# A nanobody against a polymerase nucleotidyl transferase domain

A leucine near the start of a helix marks this site on a polymerase nucleotidyl transferase domain-containing protein from Schaalia cardiffensis. It belongs to a hydrophobic patch bordered by acidic side chains.

Target sequence: MSTSTHLTPPVVMGEIMSRADEVRAIVRAHHGTGKIAVFGSQVTGKATKESDIDLLVEFGEGTSLLDVVAAEAELSELFGRPVDIMSFRASGYAADHARRQAVLLV

Starting nanobody (VHH): QVQLVESGGGLVQAGGSLRLSCAASGSIGDFNYVGWYRQAPGKQRELVAVILRDGTTAYADSVEGRSTISSDNAKNTVYLQLSSLKPEDTAVYYCNAKRRRKSSRGPPNFYWGQGTQVTVSS

The two are predicted to dock like this:
Amino acid sequence: MSTSTHLTPPVVMGEIMSRADEVRAIVRAHHGTGKIAVFGSQVTGKATKESDIDLLVEFGEGTSLLDVVAAEAELSELFGRPVDIMSFRASGYAADHARRQAVLLV
Amino acid sequence: QVQLVESGGGLVQAGGSLRLSCAASGSIGDFNYVGWYRQAPGKQRELVAVILRDGTTAYADSVEGRSTISSDNAKNTVYLQLSSLKPEDTAVYYCNAKRRRKSSRGPPNFYWGQGTQVTVSS
Repeated sequence: MSTSTHLTPPVVMGEIMSRADEVRAIVRAHHGTGKIAVFGSQVTGKATKESDIDLLVEFGEGTSLLDVVAAEAELSELFGRPVDIMSFRASGYAADHARRQAVLLV
Repeated sequence: QVQLVESGGGLVQAGGSLRLSCAASGSIGDFNYVGWYRQAPGKQRELVAVILRDGTTAYADSVEGRSTISSDNAKNTVYLQLSSLKPEDTAVYYCNAKRRRKSSRGPPNFYWGQGTQVTVSS
């Protein structure tokens, strides 16, 4: 077991869920539909204090590359650590895996 | 750890041009993207241009046709060339970068510079 001193507490699934309204507002400002899910280490229980937050986001009509980049940056500032967005519509093995493990942000 | 330093801002008359620079302390090849934001007084920060590692670029409508984002890997620098400047382009301009590879453990993958002021007089 390792205990470390850190300036920023680890982000845990509960904190992500408790901020759902803020997350959804940011995503909707960038053409997101409001459908968001968490996947990756936050879901598998392998997250550490330095872990990224991995989100699946559904984007609607009019979404551009700028929307995704801006949403990532704003969410990263909200949580004080990197947020990586994957589109719910992404194709490939990694996307299929992410969708199967994901936990919806309610 | 990476530091981003913006430069090239200043005071310019409407219709003029400026080239902003974002110098990185590490290789810019390590970034998935570099973006330029701006924030005018009393307004929300706005993403105006982005360049991906593969060279793909995108621009906000507010600067499309008047701006070019580019990179120089040898200098670890990303540029934003602004032309036909208008008073409404007055803002602090910031660069932002996200590193290419992430881990479920490890240091933060995103970085912000401190900004450079652009002031366009009418």

Numbering is sequential along each chain, without an antibody scheme. Every structure here, and every gain, loss or neutral effect, is computed rather than measured.

That leucine, target Leu65, forms the patch with Leu66, Val69 and Ala70. The binder covers it with Tyr33 from its CDR1 loop, framework Leu47, and Val50, Leu52 and Ala58 from CDR2, while CDR3 reaches the acidic border. Each design below is made from the best design so far and compared with it, and only improvements carry forward.

## Tyr59Ile + Lys98Tyr

Tyr59Ile + Lys98Tyr is predicted to bind worse. In CDR3, Lys98 forms salt bridges with target Glu72 and Asp84, whereas tyrosine lies against Asp84 and hydrogen-bonds to it. Binder Arg100 picks up a bridge to Asp84, and Val50 loses its contact with target Val69. Position 59 in CDR2 only grazes target Leu66 either way, so the lost charge is the likelier cause.

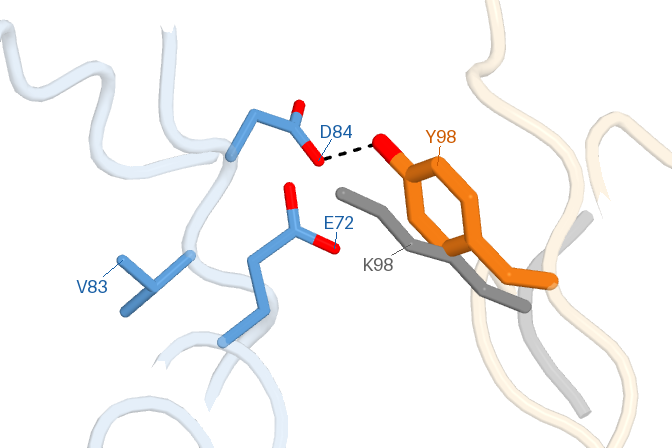
Lys98Tyr, with the old side chain gray, the new one orange, and target Glu72, Val83 and Asp84 blue. Each close-up shows one of several predicted models, with close polar atoms joined by dashes; a bond that most other predictions lack is treated as absent in the text.

## Tyr33Phe + Leu52Ser

Tyr33Phe + Leu52Ser is predicted to be tolerated, without a gain. Phenylalanine still rests on target Val69 but lacks the hydroxyl that bonds to Glu72. Serine hardly reaches target Leu65, against which leucine packs. Neither lost interaction appears essential.

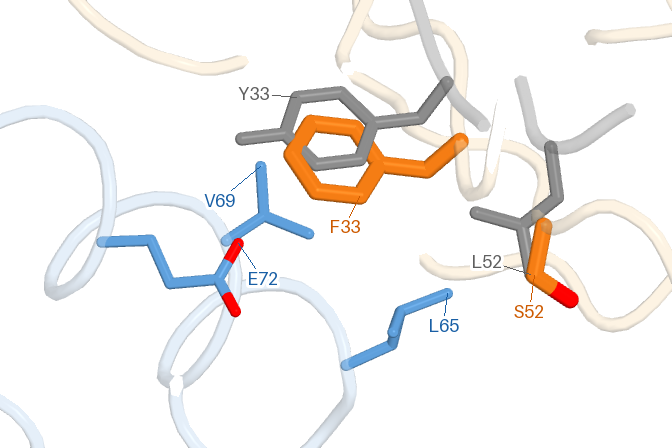
Tyr33Phe + Leu52Ser beside target Leu65, Val69 and Glu72.

## Lys98Tyr + Phe110Trp

By the score, Lys98Tyr + Phe110Trp is far inferior. It removes the bridging lysine and enlarges the CDR3 ring that sits on target Ser76. The complex cannot be modelled reliably, so the new contacts are unknown.

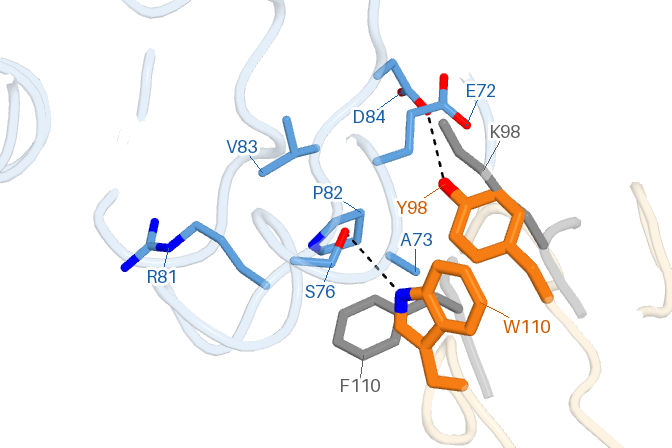
Lys98Tyr + Phe110Trp near target Glu72, Ser76 and Asp84.

## Tyr59Ile

Alone, Tyr59Ile is predicted to be neutral. Both side chains merely brush target Leu66. This points to Lys98Tyr as the damaging half of the first design.

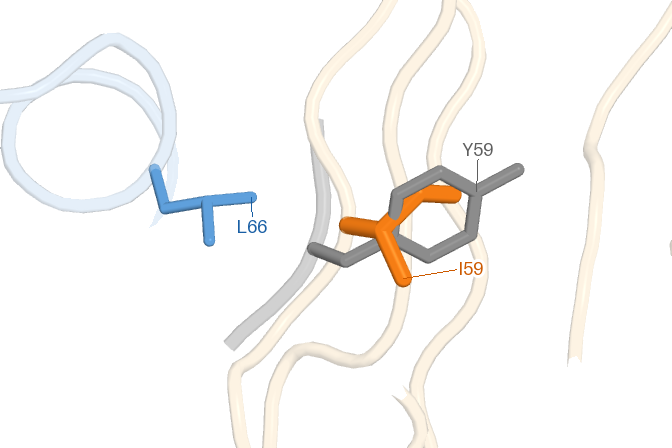
Tyr59Ile beside target Leu66.

## Thr56Lys

Thr56Lys is predicted to bind about as well as the start. This CDR2 position loses its faint contact with target Leu65. Binder Arg101 gains a salt bridge to target Asp54, with no net benefit.

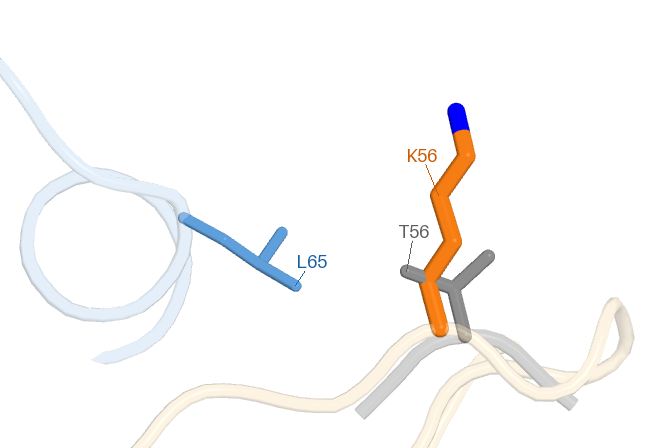
Thr56Lys near target Leu65.

## Tyr33Thr

Tyr33Thr is also predicted to be tolerated. Threonine keeps the packing against target Val69 and loses the bond to Glu72, while binder Arg101 again pairs with target Asp54. An aromatic ring seems optional here.

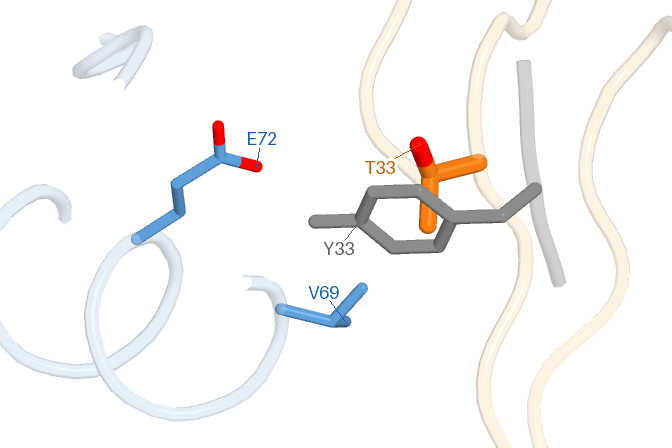
Tyr33Thr with target Val69 and Glu72.

## Ala58Trp

Ala58Trp is predicted to be severely damaging. Alanine's methyl group nestles against target Leu65 and Leu66, and with tryptophan no dependable binding arrangement emerges. There is probably no room for so large a ring.

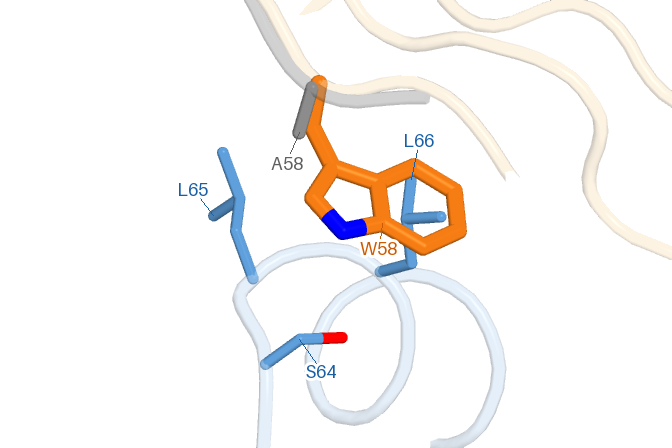
Ala58Trp overlaid on the earlier pose, beside target Ser64, Leu65 and Leu66.

## Lys102His + Ser104Asn

Lys102His + Ser104Asn leaves the score about level. Position 102 has no lasting target contact in either form, and asparagine gives up Ser104's backbone hydrogen bond to target Ser51. These CDR3 positions seem to contribute little.

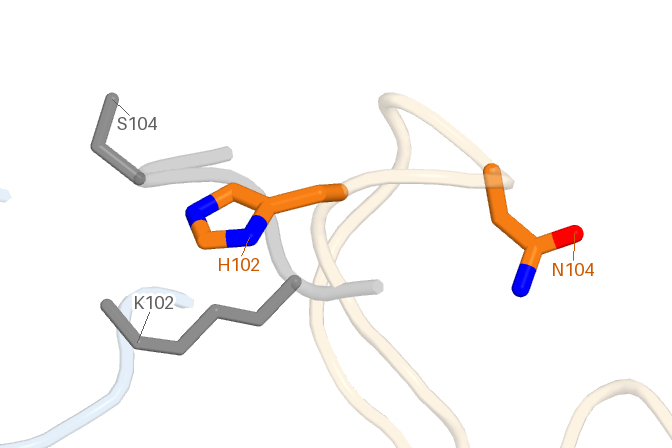
Lys102His + Ser104Asn, with the old binder overlaid on the new pose and no target residue close enough to draw.

## Ala58Asp + Phe110Gln

Ala58Asp + Phe110Gln is predicted to be advantageous and becomes the best design so far. Aspartate keeps the packing against target Leu65 and Leu66 and adds a hydrogen bond to the Leu65 backbone. Backbone NH groups at the start of a helix often lack partners, which suits a carboxylate. Glutamine trades phenylalanine's packing against target Ser76 for glancing contacts with Glu72, Ala73, Ser76 and Val83. The new bond is a plausible explanation, but neither substitution is tested alone.

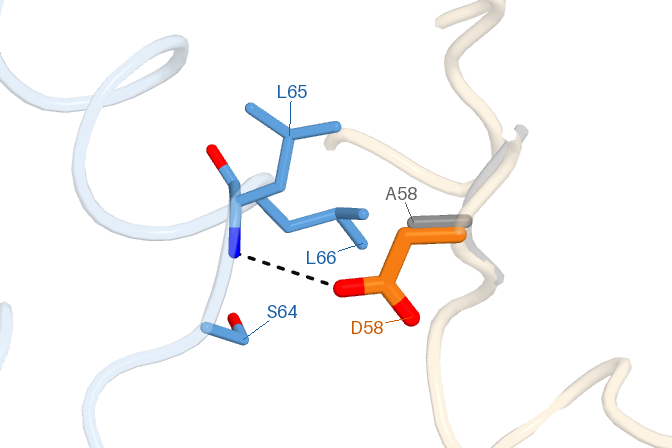
Ala58Asp beside target Ser64, Leu65 and Leu66.

## Asp58Glu

With Asp58Glu, the nanobody is predicted to bind worse. Glutamate makes the same backbone bond and packing, and binder Val50 even gains contact with target Leu66. The contacts do not explain the loss, though the longer side chain may fit less comfortably.

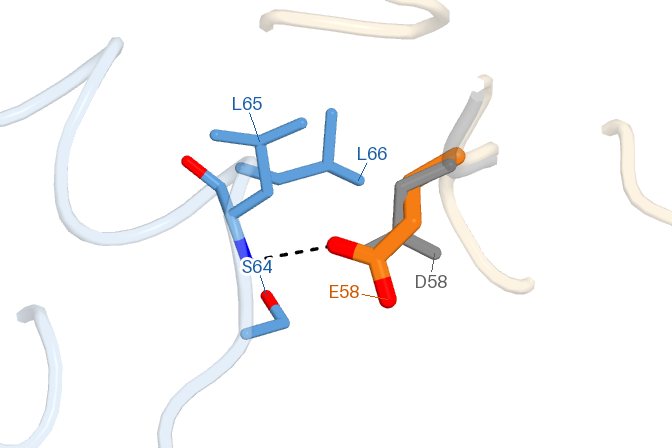
Asp58Glu beside target Ser64, Leu65 and Leu66.

## Pro108Met

Pro108Met is superior by the score and is carried forward. Both residues only skim target Pro82, so the contacts offer no clear reason. Removing proline's backbone constraint may let CDR3 settle more favorably.

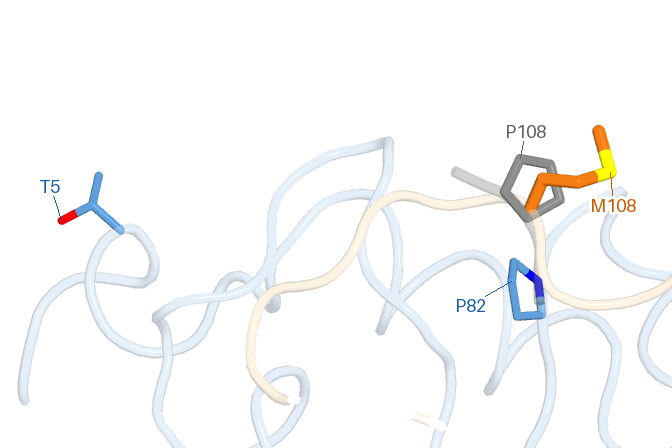
Pro108Met with target Thr5 and Pro82.

## Tyr59Thr + Lys98Leu

Tyr59Thr + Lys98Leu is predicted to be damaging. Position 59 still grazes target Leu66, but leucine loses the lysine's packing against target Glu72 and its bridges to Glu72 and Asp84. Although the substitutions are not separated, this again suggests that the acidic border favors a positive charge at binder position 98.

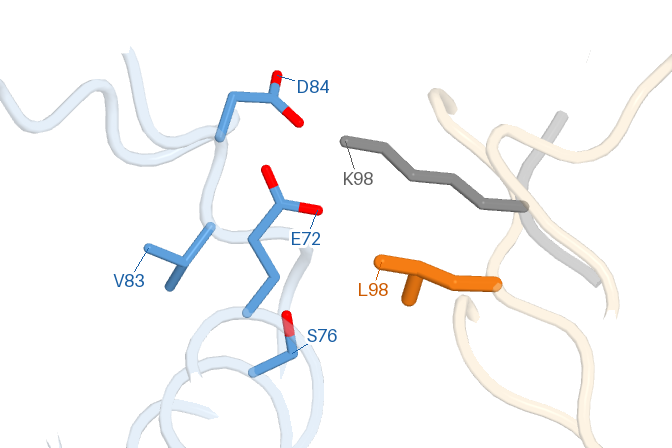
Lys98Leu with target Glu72, Ser76, Val83 and Asp84.

## Tyr33His + Asn109Asp

Tyr33His + Asn109Asp is predicted to bind better, and both substitutions are kept. Histidine stays against target Val69 without the bond to Glu72. In CDR3, aspartate retains asparagine's packing against target Pro82, despite bringing a negative charge near Asp84. Binder Lys98 gains a hydrogen bond to the backbone of target Val83. A subtle loop adjustment may outweigh the repulsion, but neither substitution can take sole credit.

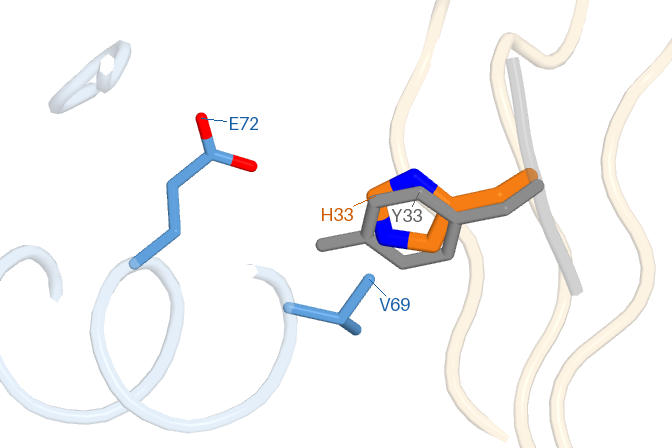
Tyr33His with target Val69 and Glu72.

## Asp109Gly

Asp109Gly is inferior by the score. Glycine removes the like charge near target Asp84 but also most of the contact with Pro82. Lost packing or a looser loop could be responsible.

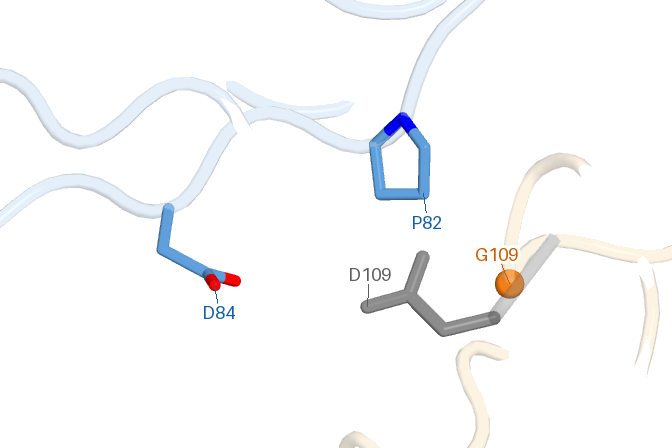
Asp109Gly near target Pro82 and Asp84.

## Pro107Gly + Gln110Arg

Pro107Gly + Gln110Arg is predicted to bind far worse. Beforehand, Pro107 lightly touches target Pro82, and Gln110 rests against target Ala73. The variant cannot be placed with confidence, leaving it open whether added CDR3 flexibility or the bulky, charged arginine is at fault.

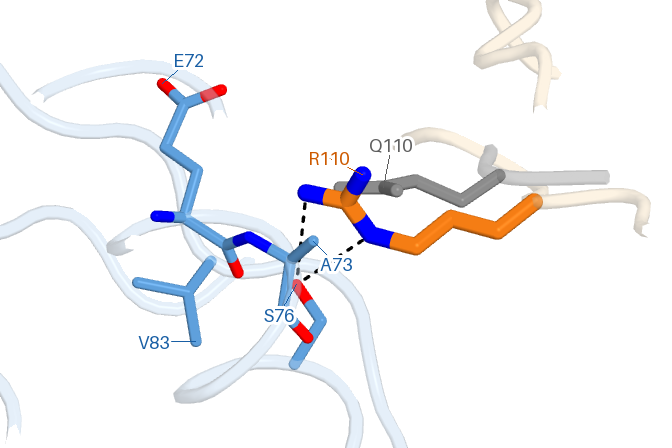
Gln110Arg with target Glu72, Ala73, Ser76 and Val83.

## Thr56Ser + Asp109Pro

Thr56Ser + Asp109Pro is predicted to be highly damaging. Serine loses a marginal contact with target Leu65, proline scarcely meets target Pro82, and binder Lys98 stops packing against target Glu72. Because position 56 tolerates lysine in an earlier design, distortion of CDR3 by proline is the stronger suspect.

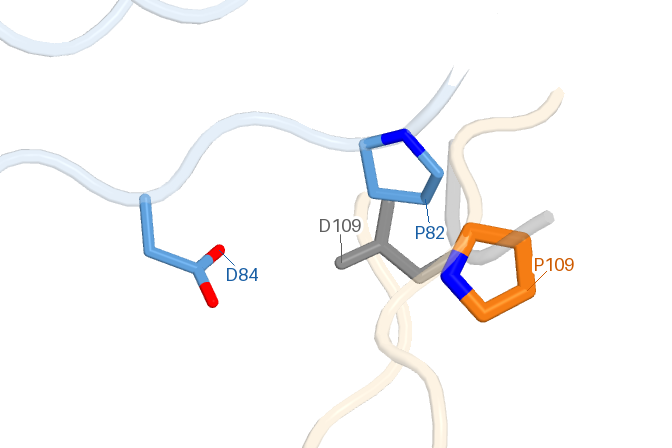
Asp109Pro near target Pro82 and Asp84.

## Leu52Trp

Leu52Trp is far inferior by the score. Leucine lies against target Leu65, while tryptophan yields no trustworthy complex. Given the earlier tolerance of serine, excess bulk is a likelier problem than the loss of leucine.

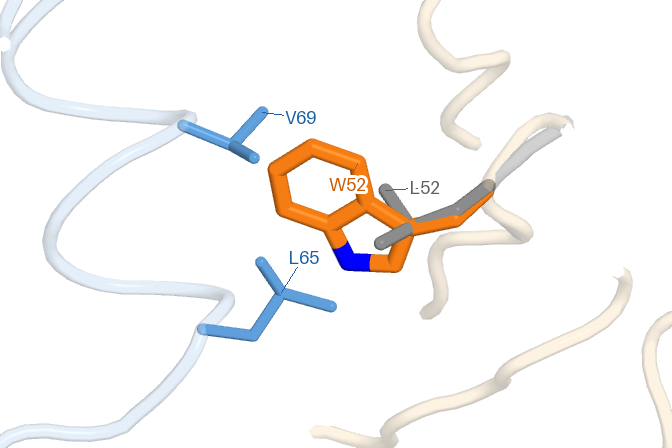
Leu52Trp overlaid on the earlier pose, beside target Leu65 and Val69.

## Asp109Val

With Asp109Val, predicted binding is much worse. Valine makes no lasting contact, even with target Pro82. Binder Lys98 loses its packing against target Glu72, and Arg101 loses its bridges to target Asp52 and Asp84, although binder Arg100 gains one to Asp84. Together with the glycine and proline results, this suggests that aspartate helps hold CDR3 in shape.

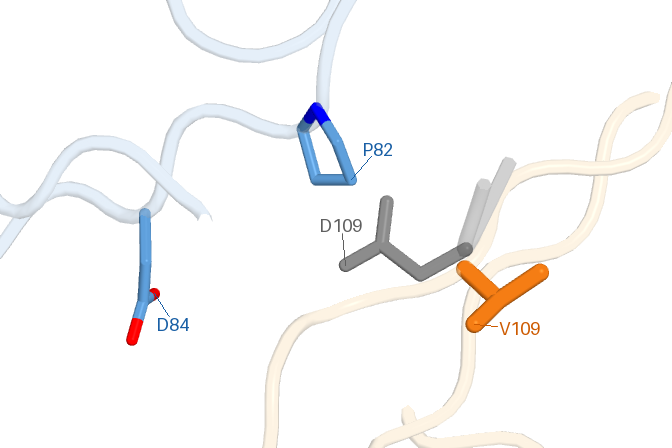
Asp109Val near target Pro82 and Asp84.

## The final design and what the target favors

The overall best is Tyr33His + Ala58Asp + Pro108Met + Asn109Asp + Phe110Gln. It is predicted to bind far better than the start, with a confidently modelled interface.

Final sequence: QVQLVESGGGLVQAGGSLRLSCAASGSIGDFNHVGWYRQAPGKQRELVAVILRDGTTDYADSVEGRSTISSDNAKNTVYLQLSSLKPEDTAVYYCNAKRRRKSSRGPMDQYWGQGTQVTVSS

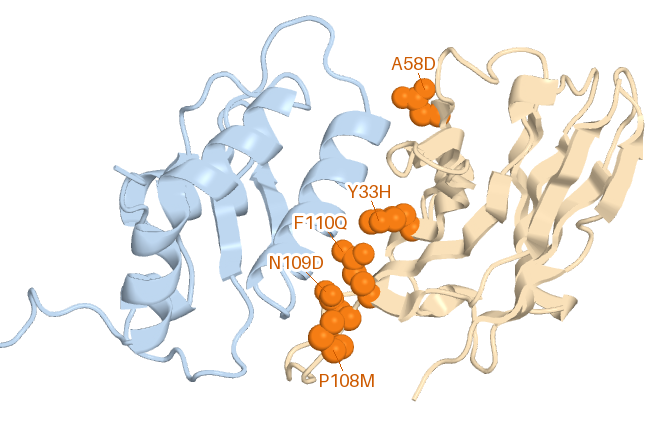
The final complex, with the target pale blue, the binder pale orange and the substituted side chains as orange spheres.

The predictions favor covering the target's hydrophobic patch with moderately sized side chains: binder Leu47, Val50 and Leu52, plus His33, at a position where several residue types serve. At position 58 they favor aspartate, which bonds to the backbone of target Leu65, over the longer glutamate.

Along the acidic border, the preferred design presents positive charges. Binder Lys98 pairs with target Glu72 and Asp84, Arg101 with target Asp52, Asp54 and Asp84, and framework Arg45 with target Glu77, though only the lysine is tested by substitution. Nearby, binder Met108 lies against target Gly80 and Arg81 in the final model, Asp109 against target Pro82, and Gln110 against target Ala73.

The predictions argue against tryptophan at binder positions 52 and 58, an uncharged residue at 98, and glycine, valine or probably proline at 109. Tryptophan and arginine at 110 are also suspect, although each appears only alongside another substitution.